# A nanobody against a Flavobacterium LTXXQ motif protein

The target is an LTXXQ motif family protein from Flavobacterium, or possibly one domain of it. The site considered here is mostly helical and mixes charged and nonpolar side chains.

Target sequence: MKKTLLTTFFAVCLTLTTMAQEKEAVKTPPEKTVSKEDKEAAKAKKEADLLEVFKIAAITPEEQAKMREFIVESGEYGKQLRADPDFTDEEKILKAKVYSKIKNARMKELLGDAKYKIYRDAVNAQKKRDTKSK

Starting nanobody: QVQLQESGGGLVQAGGSLRLSCAASGYISSLSIMGWYRQAPGKEREFVAAILSPLITFYADSVKGRFTISRDNAKNTVYLQMNSLKPEDTAVYYCAADADSGDPFDYWGQGTQVTVSS

Predicted structure:
């Protein structure tokens, strides 16, 4: 895998909000079952993408640990938000957007302007590659 | 192109209240996020509060329940109502705004000093 292939989008942020990460053992007969291998592959891809952007932006192990804390916190926020009956779907989208900007500001404070821009650009490039839409 | 001007800082006794204002000049979208950060002497700048709309607000744990952020889009102004002030709240308070979809919080004010005496 070439490190100059800088194509990691903010999949890191979306990773935090995915519902499929650790689902209950819900079996959907004949429709579709997510195998253990598929879950492991998706988890491995998310980890590899994160490590790639850490390398591209020269993010130190200490910075990586703090960024992973932000990712965990964001995932918990997303889980609570999705389950909250007091908000409409539109309101939840806006809340998630604002939360993401606050998290990104915390990352920018941690990394400094220059390193954050490299990280952001790498993540955006990954998202472009992965979404491959029209 | 956007300029932010804070006001309302000052000296206040512990337990007191203070209201900060931040007026934005130039265009700022109703979809932009505005917020407050603070920096105490010898410490790193820290997040205090952010607002998009009355239903969409965020607070640092250290100020939750004591501070209230609000916004008047017609006046292009964000407010921070600070109640039950503690000496630990002593800091320079900075207004910040995210004027587009680029970097978070692209615009910053010059800061206003808040000093809480015991």
């Amino acid at each position: 895998m070439k490190k100059t292939l800088l194509t990691t989008f903010f999949a890191v942020c979306l990773t935090l909000t995915t519902m499929a990460q650790e689902k209950e053992a819900v079996k959907t007969p004949p429709e579709k079952t997510v195998s253990k291998e598929d879950k492991e592959a998706a988890k491995a891809k998310k980890e590899a993408d994160l490590l790639e952007v850490f390398k591209i932006a020269a993010i130190t192990p200490e910075e990586q640990a703090k960024m992973r804390e932000f990712i965990v916190e964001s995932g918990e926020y997303g889980k609570q938000l999705r389950a909250d009956p007091d908000f409409t779907d539109e309101e939840k989208i806006l809340k998630a957007k604002v939360y993401s900007k606050i998290k990104n500001a915390r990352m920018k404070e941690l990394l400094g302007d220059a390193k954050y821009k490299i990280y952001r650009d790498a993540v955006n490039a990954q998202k472009k590659r992965d979404t491959k839409s029209k | 192109q956007v300029q932010l001007q804070e006001s309302g800082g000052g000296l206040v006794q512990a337990g007191g209240s203070l209201r900060l204002s931040c007026a934005a000049s130039g265009y700022i979208s109703s979809l932009s996020i505005m917020g407050w950060y603070r920096q105490a002497p010898g410490k790193e700048r820290e997040f205090v509060a952010a607002i998009l709309s009355p239903l969409i607000t965020f607070y640092a744990d250290s100020v939750k329940g004591r501070f209230t952020i609000s916004r008047d889009n017609a006046k292009n102004t964000v407010y921070l109502q600070m109640n039950s002030l503690k000496p630990e709240d002593t800091a320079v308070y900075y207004c910040a705004a995210d004027a587009d979809s680029g970097d978070p919080f692209d615009y910053w004010g010059q800061g206003t000093q808040v000093t809480v005496s015991s």

Every structure and binding outcome here comes from computation, not measurement. Numbering runs sequentially along each chain, without an antibody scheme. Replacements are always in the nanobody, and each round is compared with the parent sequence, the best design so far.

## Across the three CDR loops

The starting design has no reliable pose, so its contacts are unknown. How does a variant with I to W at position 33 (CDR1) and P to V at position 104 (CDR3) compare in predicted affinity? It falls short of the parent sequence. It also lacks a reliable pose, leaving the cause unclear.

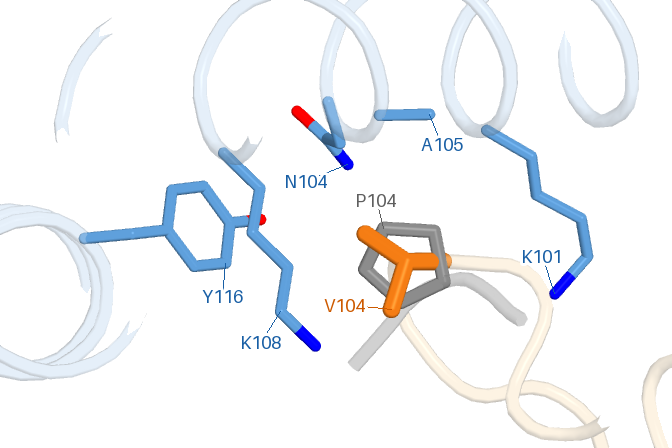
P to V at position 104 near target K101, N104 and Y116, with the old side chain gray, the new one orange and target residues blue. Here and below, any dashes link polar atoms that lie close in one sampled model; some don't hold up in repeat predictions, and the text doesn't count them.

What are F to Q at position 58 (CDR2), D to Q at 103 and P to Y at 104 likely to do to binding? They are predicted to diminish it. No dependable contacts emerge to explain why.

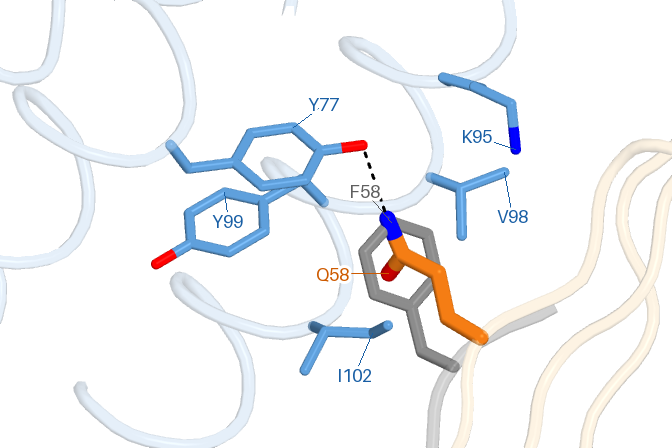
F to Q at position 58, with target Y77, Y99 and I102.

Would I to L at position 56 (CDR2) and P to Y at 104 weaken predicted binding? Yes, they would. Again, the model cannot place the nanobody with confidence.

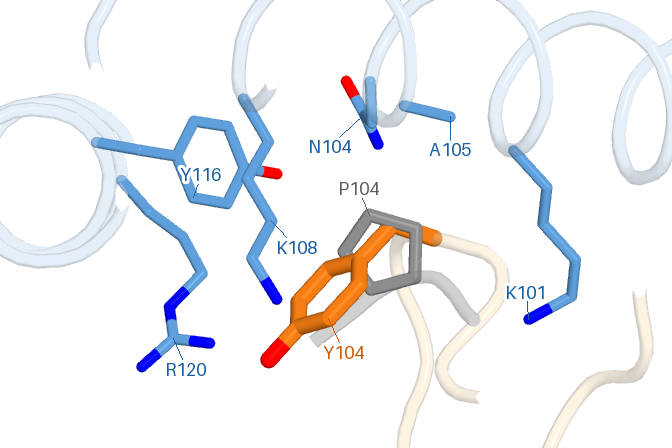
P to Y at position 104, with target N104, Y116 and R120.

How does a variant with I to V at position 56, F to H at 58 and S to G at 101 compare? It is predicted to far outperform the parent sequence, and takes its place. A definite pose appears: V56 rests against target L94 and K95, and H58 against target Y77, Y99 and I102. G101 has no steady contact. Smaller side chains may fit this surface better, and glycine may free CDR3 to bend, but no replacement can be credited alone.

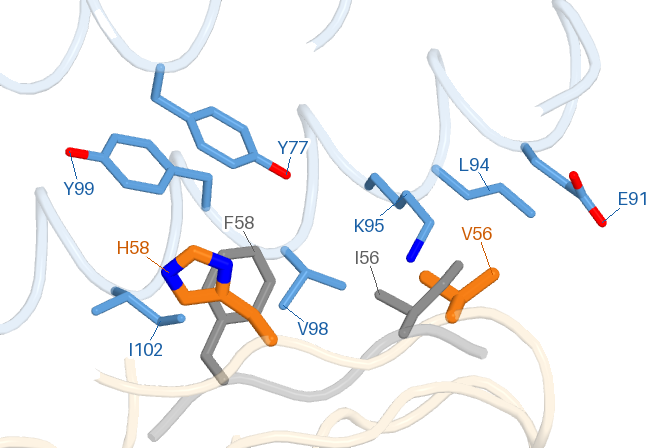
F to H at position 58 and I to V at 56, with target Y77, L94, K95, Y99 and I102.

## CDR2 and CDR3 along the helices

Besides those CDR2 contacts, the nanobody's P104 lies against target K101, N104, A105 and Y116. What are V to S at position 56, H to L at 58 and P to V at 104 likely to do? They are expected to diminish binding greatly. The pose shifts: S56 only grazes the target, L58 moves to target L94, K95 and V98, and V104 keeps just N104 and A105. CDR3 gains hydrogen bonds, but these apparently cannot offset the altered packing and D106's lost salt bridge to target K108.

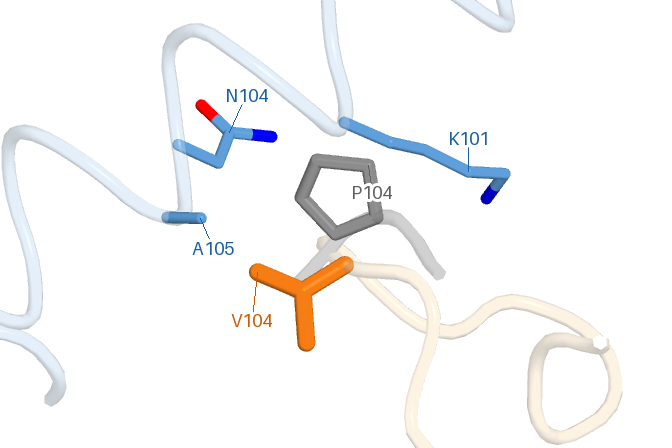
P to V at position 104 in superimposed designs, with target K101, N104 and A105.

V56 touches target L94 and K95, while D103 forms salt bridges with target K108 and R120. Would V to R at position 56 and D to E at 103 weaken predicted binding? Yes, greatly, and the pose becomes uncertain. Arginine may be repelled by target K95, or the longer acid may misalign the bridges.

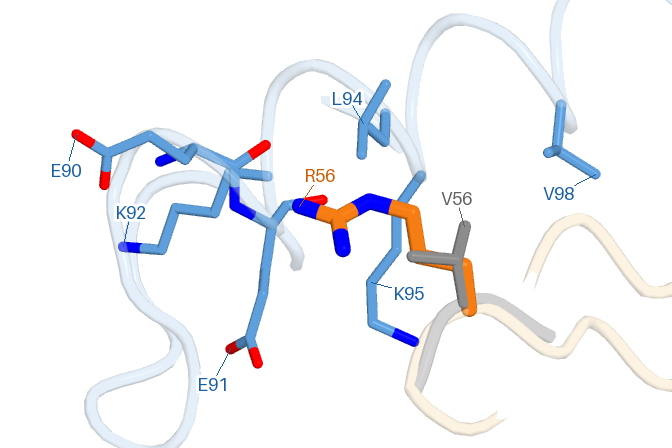
V to R at position 56 in superimposed designs, with target E91, L94 and K95.

The nanobody's D98 and D106 pair with target K101 and K108, respectively. How does a variant with V to D at position 56, D to Q at 98 and D to E at 106 compare? Its predicted affinity falls far short. In a different pose, D56 hydrogen-bonds to target Y77, Q98 meets target L94 and V98, and E106 has no steady partner. Losing both salt bridges plausibly contributes.

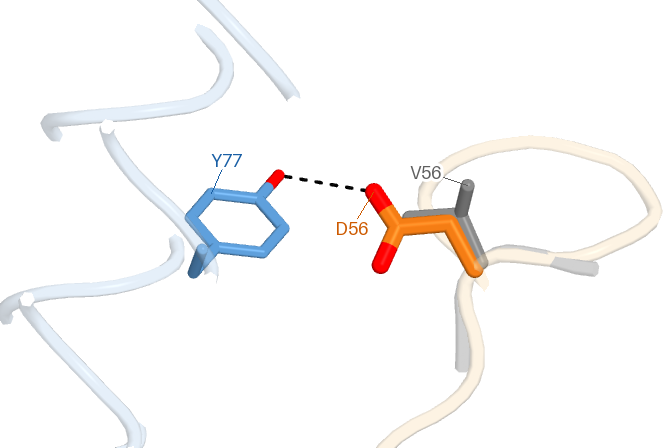
V to D at position 56 in superimposed designs, with target Y77.

I33 leans on target V98 and K101, L55 makes a backbone hydrogen bond to target K95, and P104 sits by target Y116. What should I to E at position 33, L to I at 55 and P to Y at 104 do? They are predicted to diminish binding sharply. E33 pairs with target K101 and Y104 reaches target R120, but I55 loses contact and the pose shifts. Despite new framework contacts, R45 loses its bridge to target E109, and H58 and F105 leave target I102. The new charge pairs seem a poor trade.

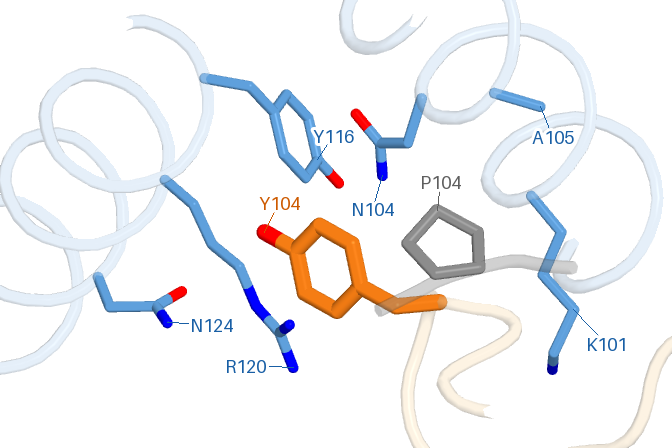
P to Y at position 104, with target N104, Y116 and R120.

D103 and D106 both pair with target K108, and D103 also with R120. Would D to N at position 103 and D to S at 106 weaken predicted binding? Yes, by a wide margin, leaving no reliable pose. Neutral side chains cannot form salt bridges, so this basic patch probably needs at least one acid.

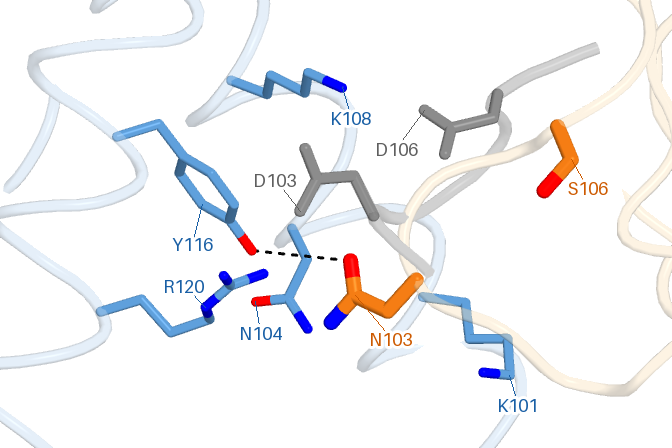
D to N at position 103 and D to S at 106, with target K108 and R120.

H58 touches target Y77, Y99 and I102, and P104 touches target K101, N104, A105 and Y116. How does a variant with H to F at position 58 and P to Q at 104 compare? It falls far short in predicted affinity and cannot be placed confidently. Histidine's polar ring, proline's rigidity or both may matter.

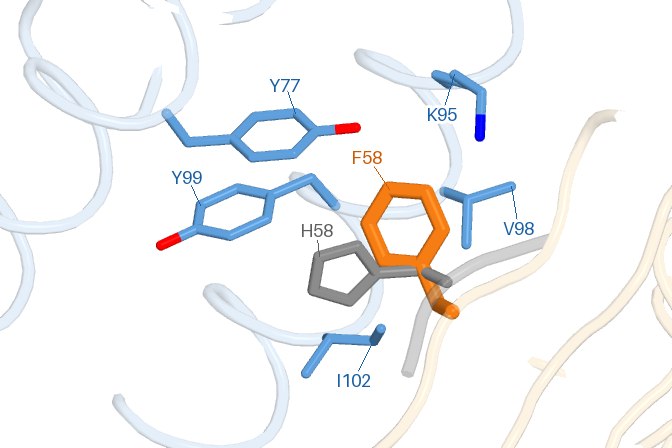
H to F at position 58, with target Y77, Y99 and I102.

## Around target V98, K101 and R120

I33 contacts target V98 and K101, L52 covers target L94 and V98, and T57 brushes target K95. What are I to V at position 33, L to A at 52 and T to V at 57 likely to do? They are expected to diminish binding greatly. V33 and V57 keep the same partners, while A52 no longer reaches target V98. Thinner hydrophobic packing is a plausible cause, though position 52 is not tested alone.

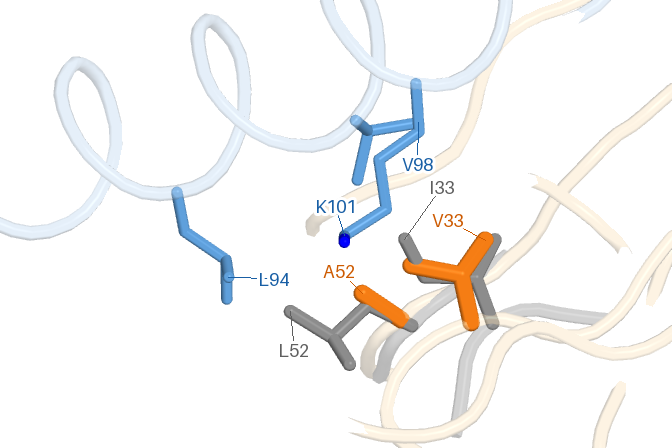
I to V at position 33 and L to A at 52, with target L94, V98 and K101.

S30 in CDR1 has no steady contact, whereas H58 and P104 each touch several target residues, including Y99 and Y116, respectively. Would S to R at position 30, H to N at 58 and P to V at 104 weaken predicted binding? Yes, severely. No trustworthy pose remains, perhaps because two well-fitted rings are gone.

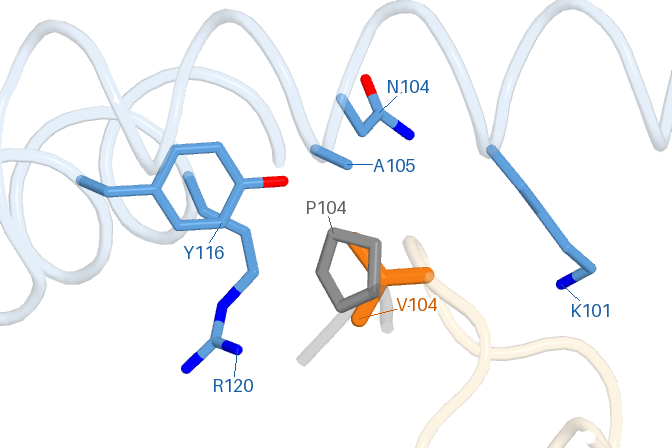
P to V at position 104, with target K101, N104 and Y116.

F105 sits against target K101 and I102, while D103 and D106 pair with target K108. How does a variant with D to W at position 103, F to Y at 105 and D to W at 106 compare? It is predicted to fall far short, with no settled pose. Bulky, uncharged tryptophans probably suit the basic patch poorly.

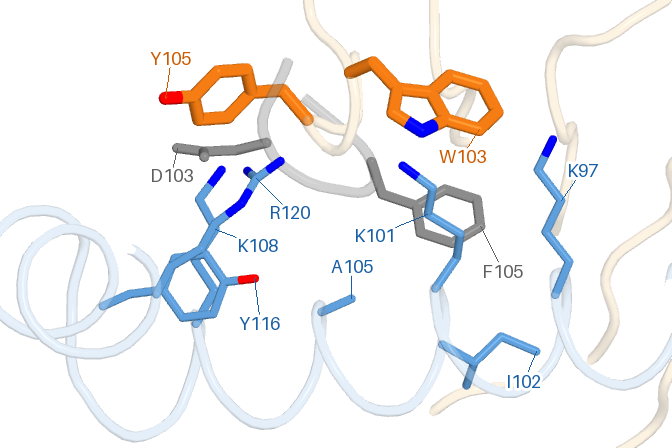
D to W at position 103 and F to Y at 105 in superimposed designs, with target I102, K108 and R120.

## Position 55 and the target's loop

L55 offers a backbone hydrogen bond to target K95, and G102 only skims target K101. What are L to R at position 55 and G to V at 102 likely to do? They are predicted to enhance binding, and both enter the parent sequence. R55 forms a salt bridge with target E91, lies against F87 and hydrogen-bonds to the backbone of D86. V102 meets target R120, and G101 gains a backbone hydrogen bond to target K101. Arginine's reach and charge seem suited to this acidic corner, though either replacement could account for the gain.

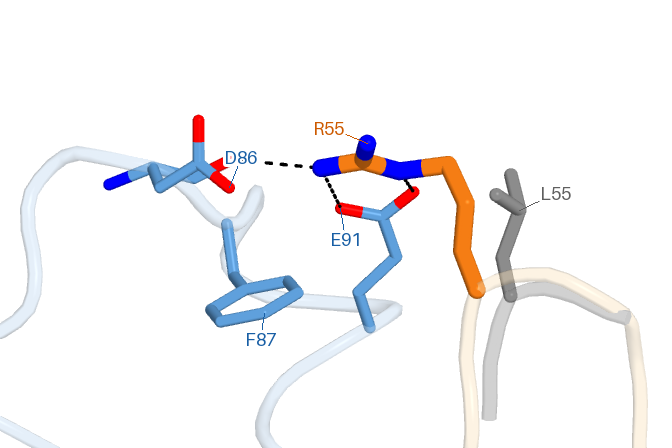
L to R at position 55, with target D86, F87 and E91.

R55 now engages that corner, V56 touches target L94 and K95, and H58 target Y77, Y99 and I102. Would R to H at position 55, V to L at 56 and H to T at 58 weaken predicted binding? Yes, greatly. H55 hardly reaches target E91, L56 slides to target E90 and E91, and T58 moves to target L94, K95 and V98. I33 changes partners and R45 loses target E109, suggesting that CDR2 helps position the whole nanobody.

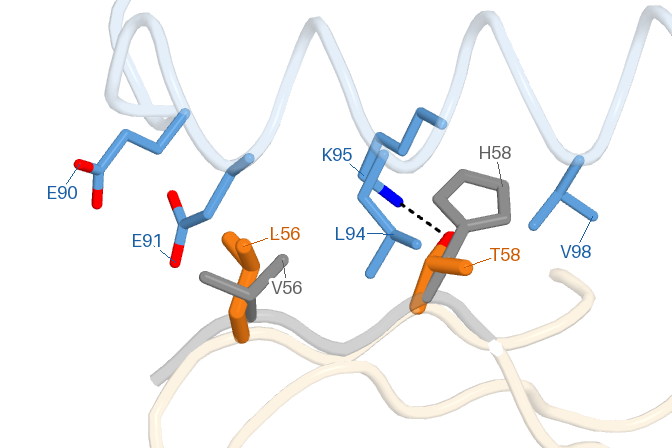
H to T at position 58 and V to L at 56 in superimposed designs, with target E91, L94 and V98.

R55 bridges to target E91, and D103 to target K108 and R120. How does a variant with R to N at position 55 and D to N at 103 compare? Its predicted affinity falls far short, and its pose is uncertain. Removing charge pairs at both ends of the interface is the likely reason.

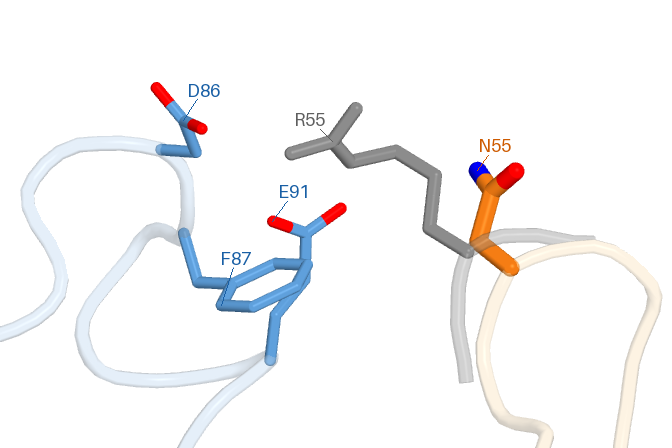
R to N at position 55, with target D86, F87 and E91.

## What this target wants

The best design carries V56, H58 and G101 from round 4, plus R55 and V102 from round 14. It has a confident modelled interface and is predicted to bind far better than the start.

Final nanobody: QVQLQESGGGLVQAGGSLRLSCAASGYISSLSIMGWYRQAPGKEREFVAAILSPRVTHYADSVKGRFTISRDNAKNTVYLQMNSLKPEDTAVYYCAADADGVDPFDYWGQGTQVTVSS

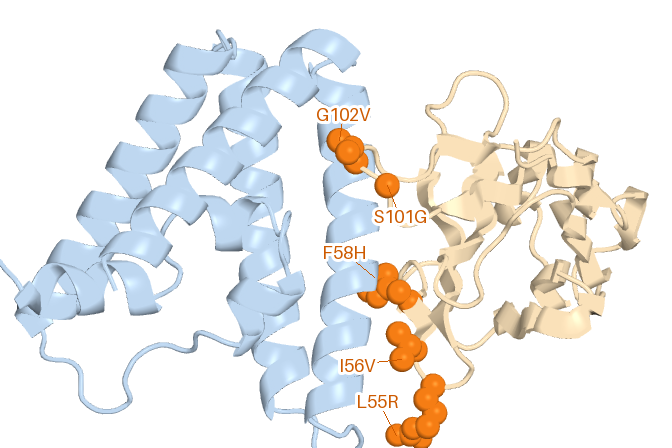
The final complex, with the target pale blue, the nanobody pale orange and side chains that differ from the start as orange spheres.

The predictions favor a snug, largely nonpolar center. The nanobody's I33, L52 and V56 cover target L94 and V98, its H58 meets target Y77 and Y99, and F47, H58 and F105 surround target I102. Compact P104 fits against target N104, A105 and Y116.

Around this center, they favor matched charges: D98 and D100 facing target K101, D103 and D106 facing target K108, and D103 also reaching R120. Arginines at positions 55 and 45 pair with target E91 and E109.

They disfavor variants that neutralize these acids, shorten R55 or L52, put polar or larger residues at position 56, or replace H58 or P104. Because replacements always come in groups, each preference at a single position remains an inference.